A glycine in the middle of a helix, with no side chain to cover its backbone, marked this site on a DUF3343 domain-containing protein from Clostridia. The binder was an antibody Fv, numbered sequentially along each chain. All structures and binding outcomes here came from computation, and none was measured.

Target sequence: MSIRYNLYITFPSIHDVLAMEKALKSVRDTSIRFEIVPTPQSLTKSCSSCIKTDEQNKGAILEIARKTHIPVTGVYLMEDKFS

Starting binder: VH: DVQLQESGPSLVKPSQTLSLTCSVTGDSISRNSWSWIRKFPGNRLEYMGYVFSKEFTYYNPSLKSRISITRDTSKNQYYLDLNSVTTEDTATYYCANYGFEYWGQGTLVTVSA VL: DIVLTQSPATLSVTPGNSVSLSCRASQSVIRFLHWYQQKSHESPRLLIKYVSNRISGIPSRFSGSGSGTDFTLSINSVETEDFGMYFCQQDLSNTQTFGGGTKLEIK

Structure prediction before any mutation:
Amino acid sequence: MSIRYNLYITFPSIHDVLAMEKALKSVRDTSIRFEIVPTPQSLTKSCSSCIKTDEQNKGAILEIARKTHIPVTGVYLMEDKFS
Amino acid sequence: DVQLQESGPSLVKPSQTLSLTCSVTGDSISRNSWSWIRKFPGNRLEYMGYVFSKEFTYYNPSLKSRISITRDTSKNQYYLDLNSVTTEDTATYYCANYGFEYWGQGTLVTVSA
Amino acid sequence: DIVLTQSPATLSVTPGNSVSLSCRASQSVIRFLHWYQQKSHESPRLLIKYVSNRISGIPSRFSGSGSGTDFTLSINSVETEDFGMYFCQQDLSNTQTFGGGTKLEIK
Repeated sequence: MSIRYNLYITFPSIHDVLAMEKALKSVRDTSIRFEIVPTPQSLTKSCSSCIKTDEQNKGAILEIARKTHIPVTGVYLMEDKFS
Repeated sequence: DVQLQESGPSLVKPSQTLSLTCSVTGDSISRNSWSWIRKFPGNRLEYMGYVFSKEFTYYNPSLKSRISITRDTSKNQYYLDLNSVTTEDTATYYCANYGFEYWGQGTLVTVSA
Repeated sequence: DIVLTQSPATLSVTPGNSVSLSCRASQSVIRFLHWYQQKSHESPRLLIKYVSNRISGIPSRFSGSGSGTDFTLSINSVETEDFGMYFCQQDLSNTQTFGGGTKLEIK
């Protein structure tokens, strides 16, 4: 795998980001690696913070948000280069 | 180095449950979502669903009342159970990781009386 | 469900020539569109993810383009090992779907 991709998941407000953080930390029998990061300038402006995670977690995060009724405003793919 | 291998019966009778196992080596199944896909005669592919955890599992709506995908992290295996099968469930069944970078070799399951 | 329509259903080509395979989505999948090859008696092989990003080890003669609803897989200078089935797939949401496939065969 020569290029690493990360997902940036955006929410209407910081309240939703923090609710999503709580939901992700509460998952049992597994773990999801994620970060709360400033929303990249090239993305929508629904909230100044978003969740960054590995591309393979997309399905799980969307299902968690659906079951916990946390609104998602966007899902974006960003290349992760070490430069 | 991630490898997936399907195992289970190749012949199942109508109305019974089709049960398959996917054995995973080279990665822990506890961190990611793991999928089942099937290919019908005529080359049509259908996404069946994935398991992430007991609470957060996705099933294709067309299969929702009949399908269960579960896992056993201590064996590094995950499973497909498809209830009440008919001849229309005859297909080659594949396990794959969520991103579909790694696939098992596939196992043909025939549903016949 | 998002329907992916691939065309043509069958494409006959002489090795050395170039081809383009089409995938149309019934609604926008943004860039969540991926391409797979499946040869006889083999499992699908991921070629390109996110429209245009070639997977490591895939020959550079494979390329992808498009956005939204219209996507193309291009194979420059087709080689004999390229014959087989090609599928597009979308995973915009958990309701994932595959196209019906294009068979690439020797002319």

At the start, heavy-chain Tyr50, heavy-chain Tyr98 and light-chain Asn94 hydrogen-bonded to the backbone of that glycine, target Gly59. Heavy-chain Phe52 and Phe56 lay against a patch around target Val27, while the light chain met target Tyr5, Glu55 and Lys58.

In the first step, aspartate in place of light-chain Asn94 was predicted to weaken binding greatly. The CDR-L3 asparagine had packed on target Gly59 and hydrogen-bonded to its backbone, whereas the variant could not be placed reliably. Aspartate has a similar shape but cannot donate a hydrogen bond, which may have mattered here.

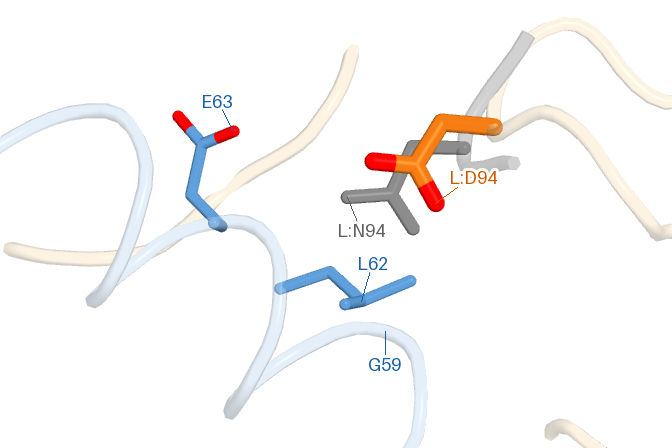
Aspartate in place of light-chain Asn94 near target Gly59, Leu62 and Glu63, with the old side chain gray, the new one orange and the target blue. Only one of the repeated predictions is pictured each time, with dashes for its possible hydrogen bonds; some don't hold up in repeat predictions, and the text doesn't count them.

Against the incumbent, still the starting design, glutamate in place of light-chain Ser56 likely tied on binding. The CDR-L2 serine had grazed target Ser2, and glutamate packed on target Met1 and Ser2 and hydrogen-bonded to their backbone. Contacts with a presumably mobile chain end may be worth little, and serine stayed.

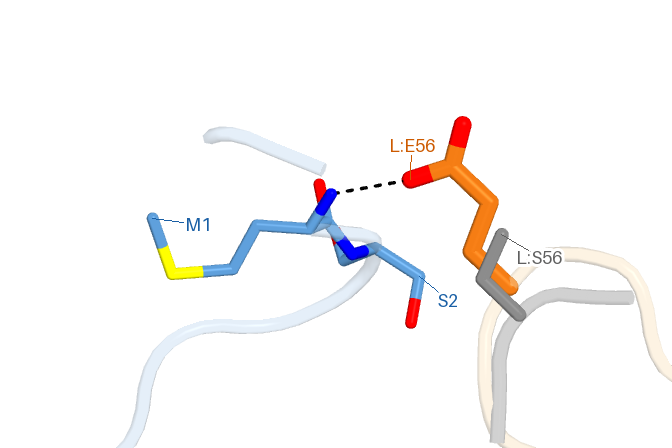
Glutamate in place of light-chain Ser56, beside target Met1 and Ser2.

The next step put threonine in place of heavy-chain Ser30, glycine in place of heavy-chain Tyr50 and threonine in place of light-chain Asn53, and its predicted effect on binding was favorable. Heavy-chain position 30, in CDR-H1, lost its backbone hydrogen bond to target Thr30. Glycine, in CDR-H2, gave up the contacts with target Gly59, and heavy-chain Phe52 now packed there. Light-chain Thr53 kept the hydrogen bond and packing on target Tyr5. These contacts did not explain the gain, and no single change could be credited. All three were carried forward.

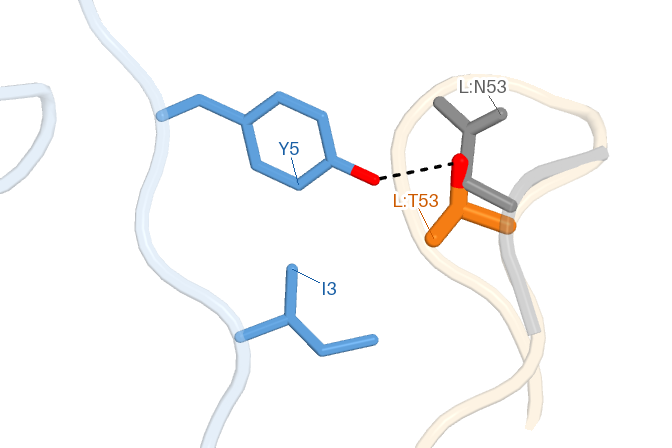
Threonine in place of light-chain Asn53, with target Ile3 and Tyr5.

The variant with arginine in place of heavy-chain Lys54 was a keeper, predicted to bind better. The CDR-H2 lysine had packed on target Asp29 and hydrogen-bonded to it through its own backbone. Arginine only brushed that residue, though heavy-chain Arg71 in the framework gained a hydrogen bond to target Thr30. The benefit may have been indirect. This became the incumbent.

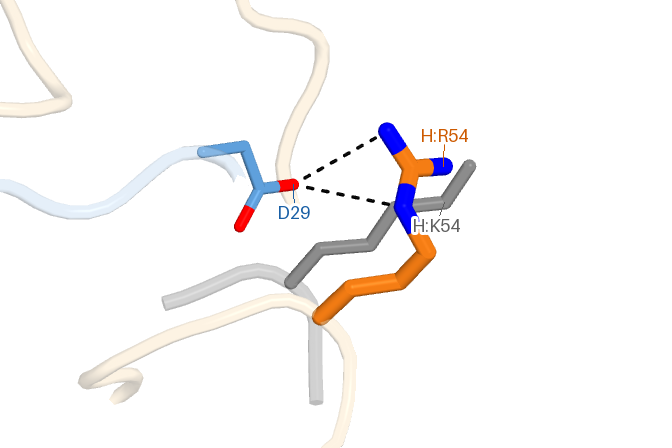
Arginine in place of heavy-chain Lys54, near target Asp29.

The form with isoleucine in place of heavy-chain Arg31, histidine in place of heavy-chain Arg54 and arginine in place of light-chain Asp91 was modelled to grip far less tightly. Isoleucine lost a faint contact with target Gln56, and the histidine backbone hydrogen-bonded to target Asp29. In CDR-L3, arginine kept a backbone hydrogen bond to target Lys58 but replaced a salt bridge with a like charge. That was a plausible cost, although heavy-chain bonds to the target's 29–31 loop also disappeared. The set was discarded.

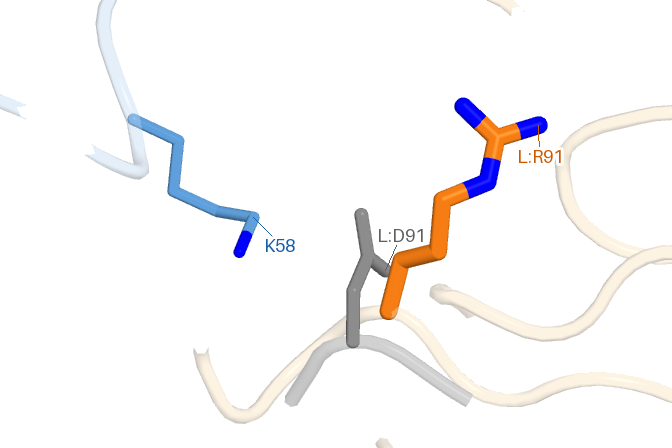
Arginine in place of light-chain Asp91, next to target Lys58.

Should threonine be adopted in place of light-chain Asn94, the prediction ran, the target would be held much more weakly. No dependable pose remained to show the former contacts with target Gly59. Threonine is neutral, so charge alone could not explain both results at this position. The reach and hydrogen-bond donor of the asparagine amide probably mattered, and it stayed.

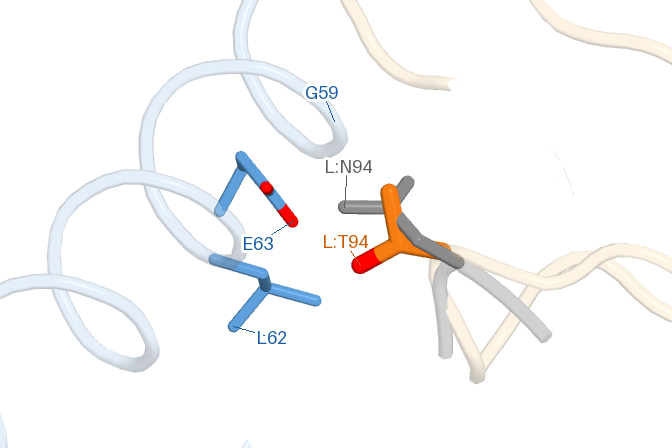
Threonine in place of light-chain Asn94, with target Gly59, Leu62 and Glu63.

Leucine in place of heavy-chain Phe52, arginine in place of heavy-chain Tyr58 and aspartate in place of light-chain Ser93 were together predicted to weaken binding sharply. Leucine still packed on target Gly59, Ala60 and Glu63, but the backbone hydrogen bond to target Thr30 was gone. Arginine formed a salt bridge with target Glu63, which tyrosine had only skimmed, yet came close to the like charge of target Arg66. Aspartate remained as marginal as serine. None was kept.

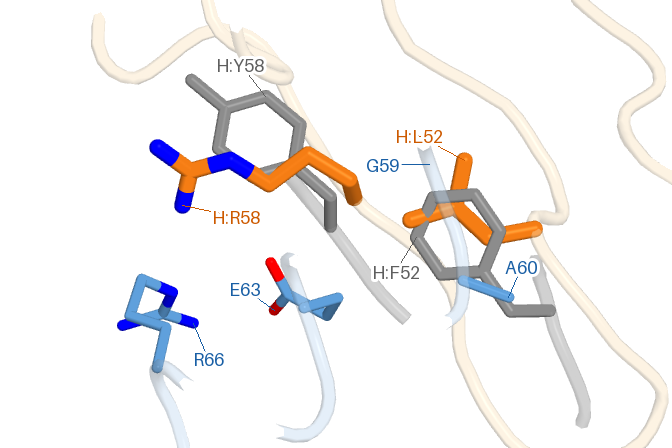
Leucine in place of heavy-chain Phe52 and arginine in place of heavy-chain Tyr58, with target Gly59, Ala60, Glu63 and Arg66.

Against the incumbent, arginine in place of heavy-chain Tyr58, taken alone, likely lost by a wide margin. The light touch of this CDR-H2 tyrosine on target Glu63 gave way to an uncertain pose. This change could therefore have sufficed for the previous loss, perhaps through repulsion from target Arg66. Tyrosine was retained.

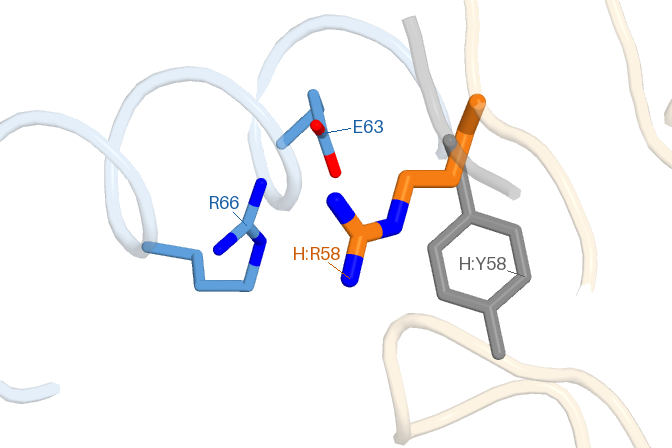
Arginine in place of heavy-chain Tyr58, near target Glu63 and Arg66.

For tyrosine in place of light-chain Phe32, the computed effect on binding was strongly unfavorable. The CDR-L1 phenylalanine had packed on target Lys58, Val75 and Leu77, and the variant found no convincing pose. A hydroxyl may have lacked room or a polar partner against that largely nonpolar surface. The incumbent stood.

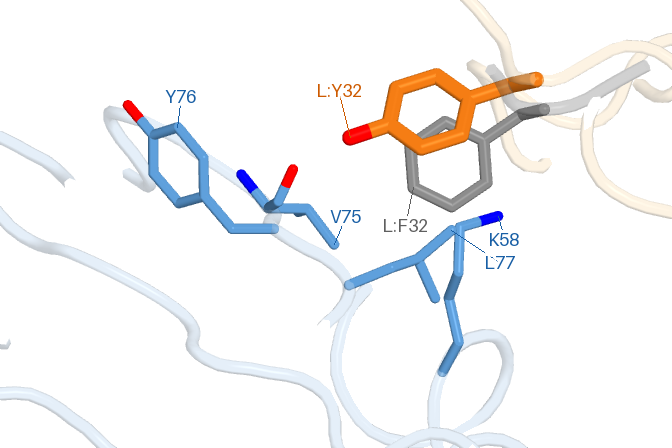
Tyrosine in place of light-chain Phe32, laid onto the earlier design's pose, with target Lys58, Val75, Tyr76 and Leu77.

The variant with valine in place of heavy-chain Ser53, serine in place of light-chain Thr53 and asparagine in place of light-chain Asp91 was dropped, with far worse predicted binding. Valine packed on target Val27, Asp29 and Ile32, where serine had made little contact, but neighboring backbone bonds to target Thr30 and Ser31 were lost. Light-chain Ser53 kept the hydrogen bond to target Tyr5 without the packing on it or target Ile3. Asparagine forfeited the salt bridge to target Lys58. Any of these losses could have contributed.

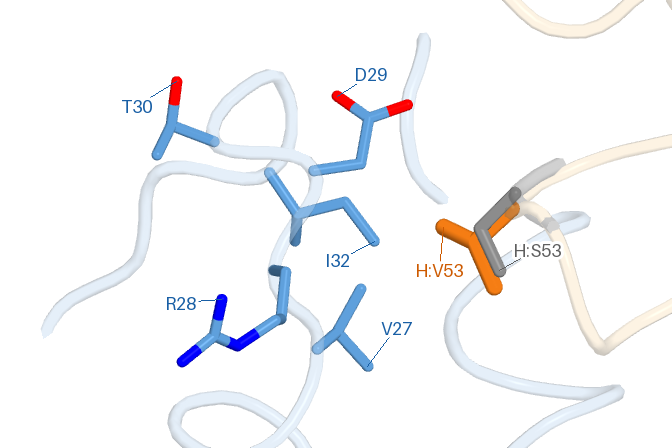
Valine in place of heavy-chain Ser53, with target Val27, Arg28, Asp29, Thr30 and Ile32.

The form with isoleucine in place of light-chain Val51 was expected to grip about as tightly as the incumbent. Neither side chain made lasting contact with the target from this CDR-L2 position, so the extra carbon apparently had nothing to pack against. Valine remained.

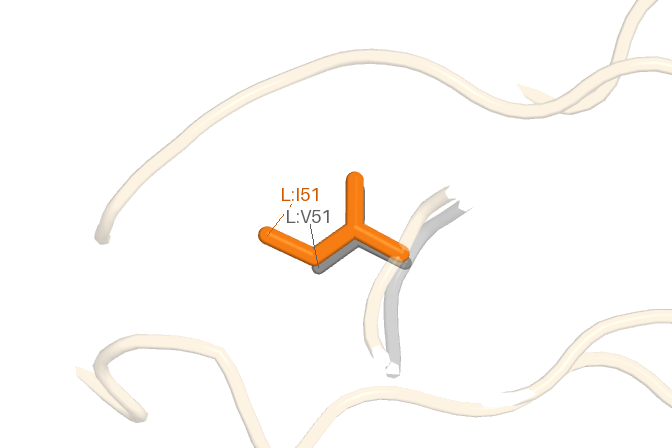
Isoleucine in place of light-chain Val51, with no target residue close enough to be drawn.

With histidine in place of heavy-chain Thr57, the target was predicted to be held about equally tightly. Both residues merely grazed target Glu63 from CDR-H2. Heavy-chain Arg71 lost its salt bridge to target Asp29 at no evident cost, and the change was not adopted.

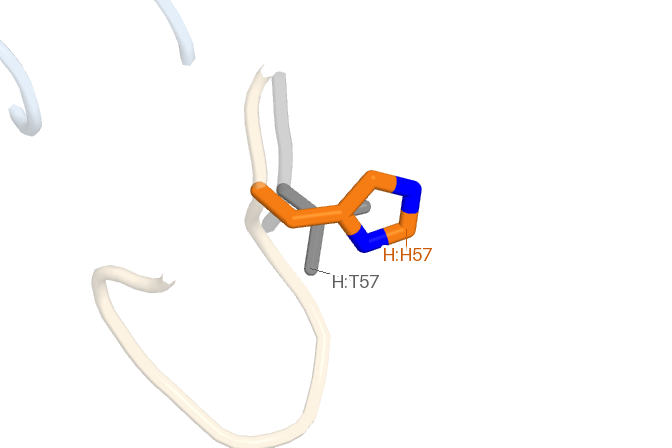
Histidine in place of heavy-chain Thr57, with no target residue near enough to appear.

Aspartate in place of heavy-chain Phe56, serine in place of light-chain Tyr50 and tyrosine in place of light-chain Leu92 were jointly predicted to weaken binding severely. The phenylalanine had covered target Val27, Ile64 and Lys67. The original tyrosine had packed on target Tyr5, Glu55 and Leu77 and hydrogen-bonded to the glutamate, while the leucine was peripheral. No trustworthy pose emerged. Removing both well-packed rings was the likely cause, though their shares were unknown. The set was rejected.

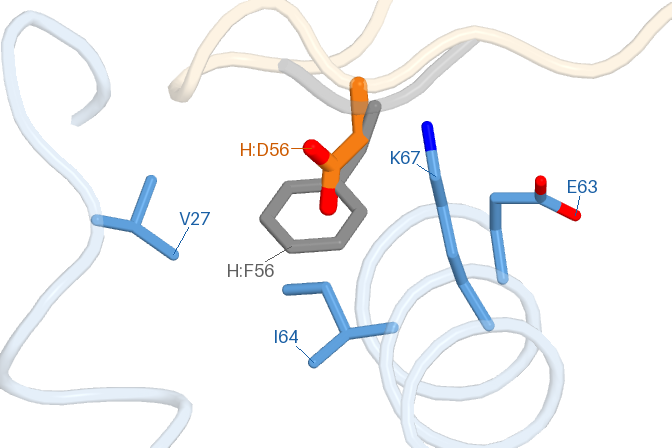
Aspartate in place of heavy-chain Phe56, laid onto the earlier design's pose, with target Val27, Glu63, Ile64 and Lys67.

Against the incumbent, tryptophan in place of heavy-chain Gly50 likely won on binding. Glycine had made no sustained contact, whereas the indole packed on target Gly59, Ala60 and Glu63. Heavy-chain Phe52 returned to target Thr30 and Ile32, and heavy-chain Tyr98 regained its hydrogen bond to the target Gly59 backbone. The broad ring seemed to cover the small helix residues and free Phe52 for the loop. Tryptophan was carried forward.

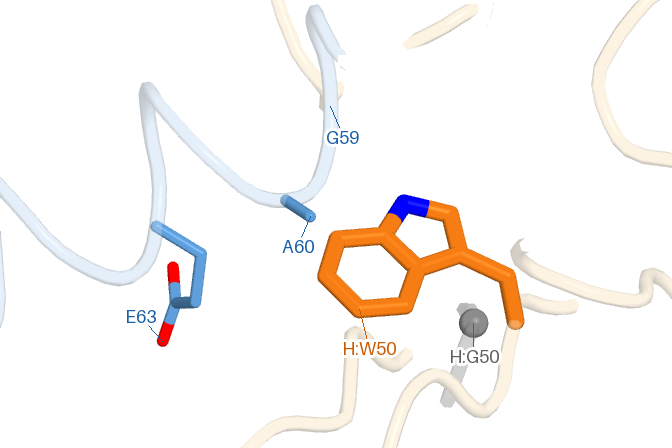
Tryptophan in place of heavy-chain Gly50, with target Gly59, Ala60 and Glu63.

With tyrosine in place of heavy-chain Trp50, valine in place of heavy-chain Thr57 and leucine in place of light-chain Phe32, the predicted effect was very unfavorable. Tyrosine scarcely reached target Gly59 and Ala60, and valine lost a slight contact with target Glu63. Leucine stayed on target Lys58 but traded Leu77 for Val75. The pose shifted, and backbone bonds to target Thr30 and Ser31 broke. The smaller side chains may have seated the binder less well, and the incumbent remained.

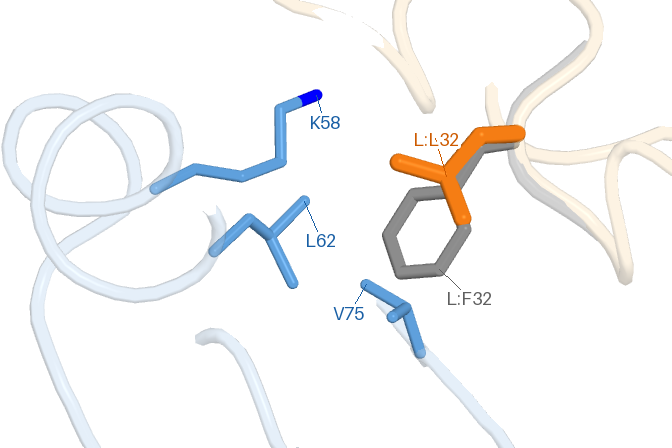
Leucine in place of light-chain Phe32, with the old binder laid onto the new pose and target Lys58, Leu62 and Val75 drawn.

The variant with valine in place of heavy-chain Trp50, tyrosine in place of heavy-chain Ser53 and valine in place of light-chain Phe32 was dropped, being predicted to bind worse. Heavy-chain Val50 made no steady contact, and light-chain Val32 packed on target Lys58 and Val75, leaving Leu77. Tyrosine packed on target Gln56 and hydrogen-bonded to target Asn57, away from the loop that serine had bordered. The whole pose differed, so the loss could not be assigned to one change.

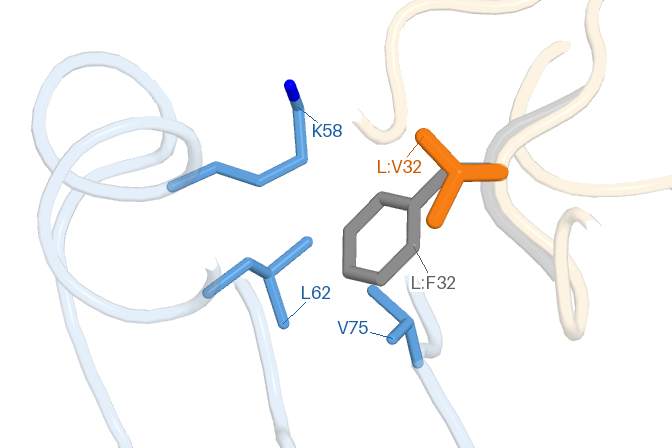
Valine in place of light-chain Phe32, with the old binder laid onto the new pose alongside target Lys58, Leu62 and Val75.

The best design overall carried heavy-chain Thr30, Trp50 and Arg54 with light-chain Thr53. It was predicted to bind far better than the start, with a confidently modelled interface in which heavy-chain Arg54 now formed a salt bridge with target Asp29.

Final binder: VH: DVQLQESGPSLVKPSQTLSLTCSVTGDSITRNSWSWIRKFPGNRLEYMGWVFSREFTYYNPSLKSRISITRDTSKNQYYLDLNSVTTEDTATYYCANYGFEYWGQGTLVTVSA VL: DIVLTQSPATLSVTPGNSVSLSCRASQSVIRFLHWYQQKSHESPRLLIKYVSTRISGIPSRFSGSGSGTDFTLSINSVETEDFGMYFCQQDLSNTQTFGGGTKLEIK

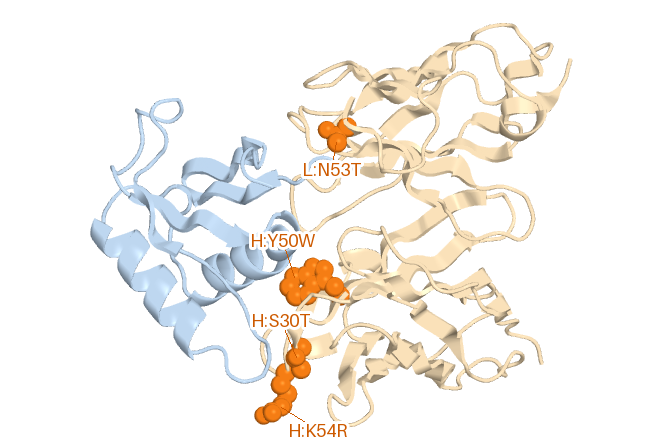
The whole final complex, with the target pale blue, the binder pale orange and side chains differing from the start as orange spheres.

The predictions favored a binder that enclosed target Gly59, with a broad tryptophan ring at heavy-chain position 50 and hydrogen bonds from heavy-chain Tyr98 and light-chain Asn94. Target Lys58 appeared to want a plain phenyl ring at light-chain position 32 and an acid at 91. Near target Asp29, arginine at heavy-chain position 54 was preferred to lysine. Less directly, the results supported keeping the rings of heavy-chain Phe52, heavy-chain Phe56 and light-chain Tyr50, along with light-chain Thr53 against target Tyr5.

The predictions argued against replacing light-chain Asn94 with aspartate or threonine, adding a hydroxyl to light-chain Phe32, or putting arginine at heavy-chain position 58 beside target Arg66. Changes at the fringe, including extra contacts with the target's N-terminus, brought no predicted gain.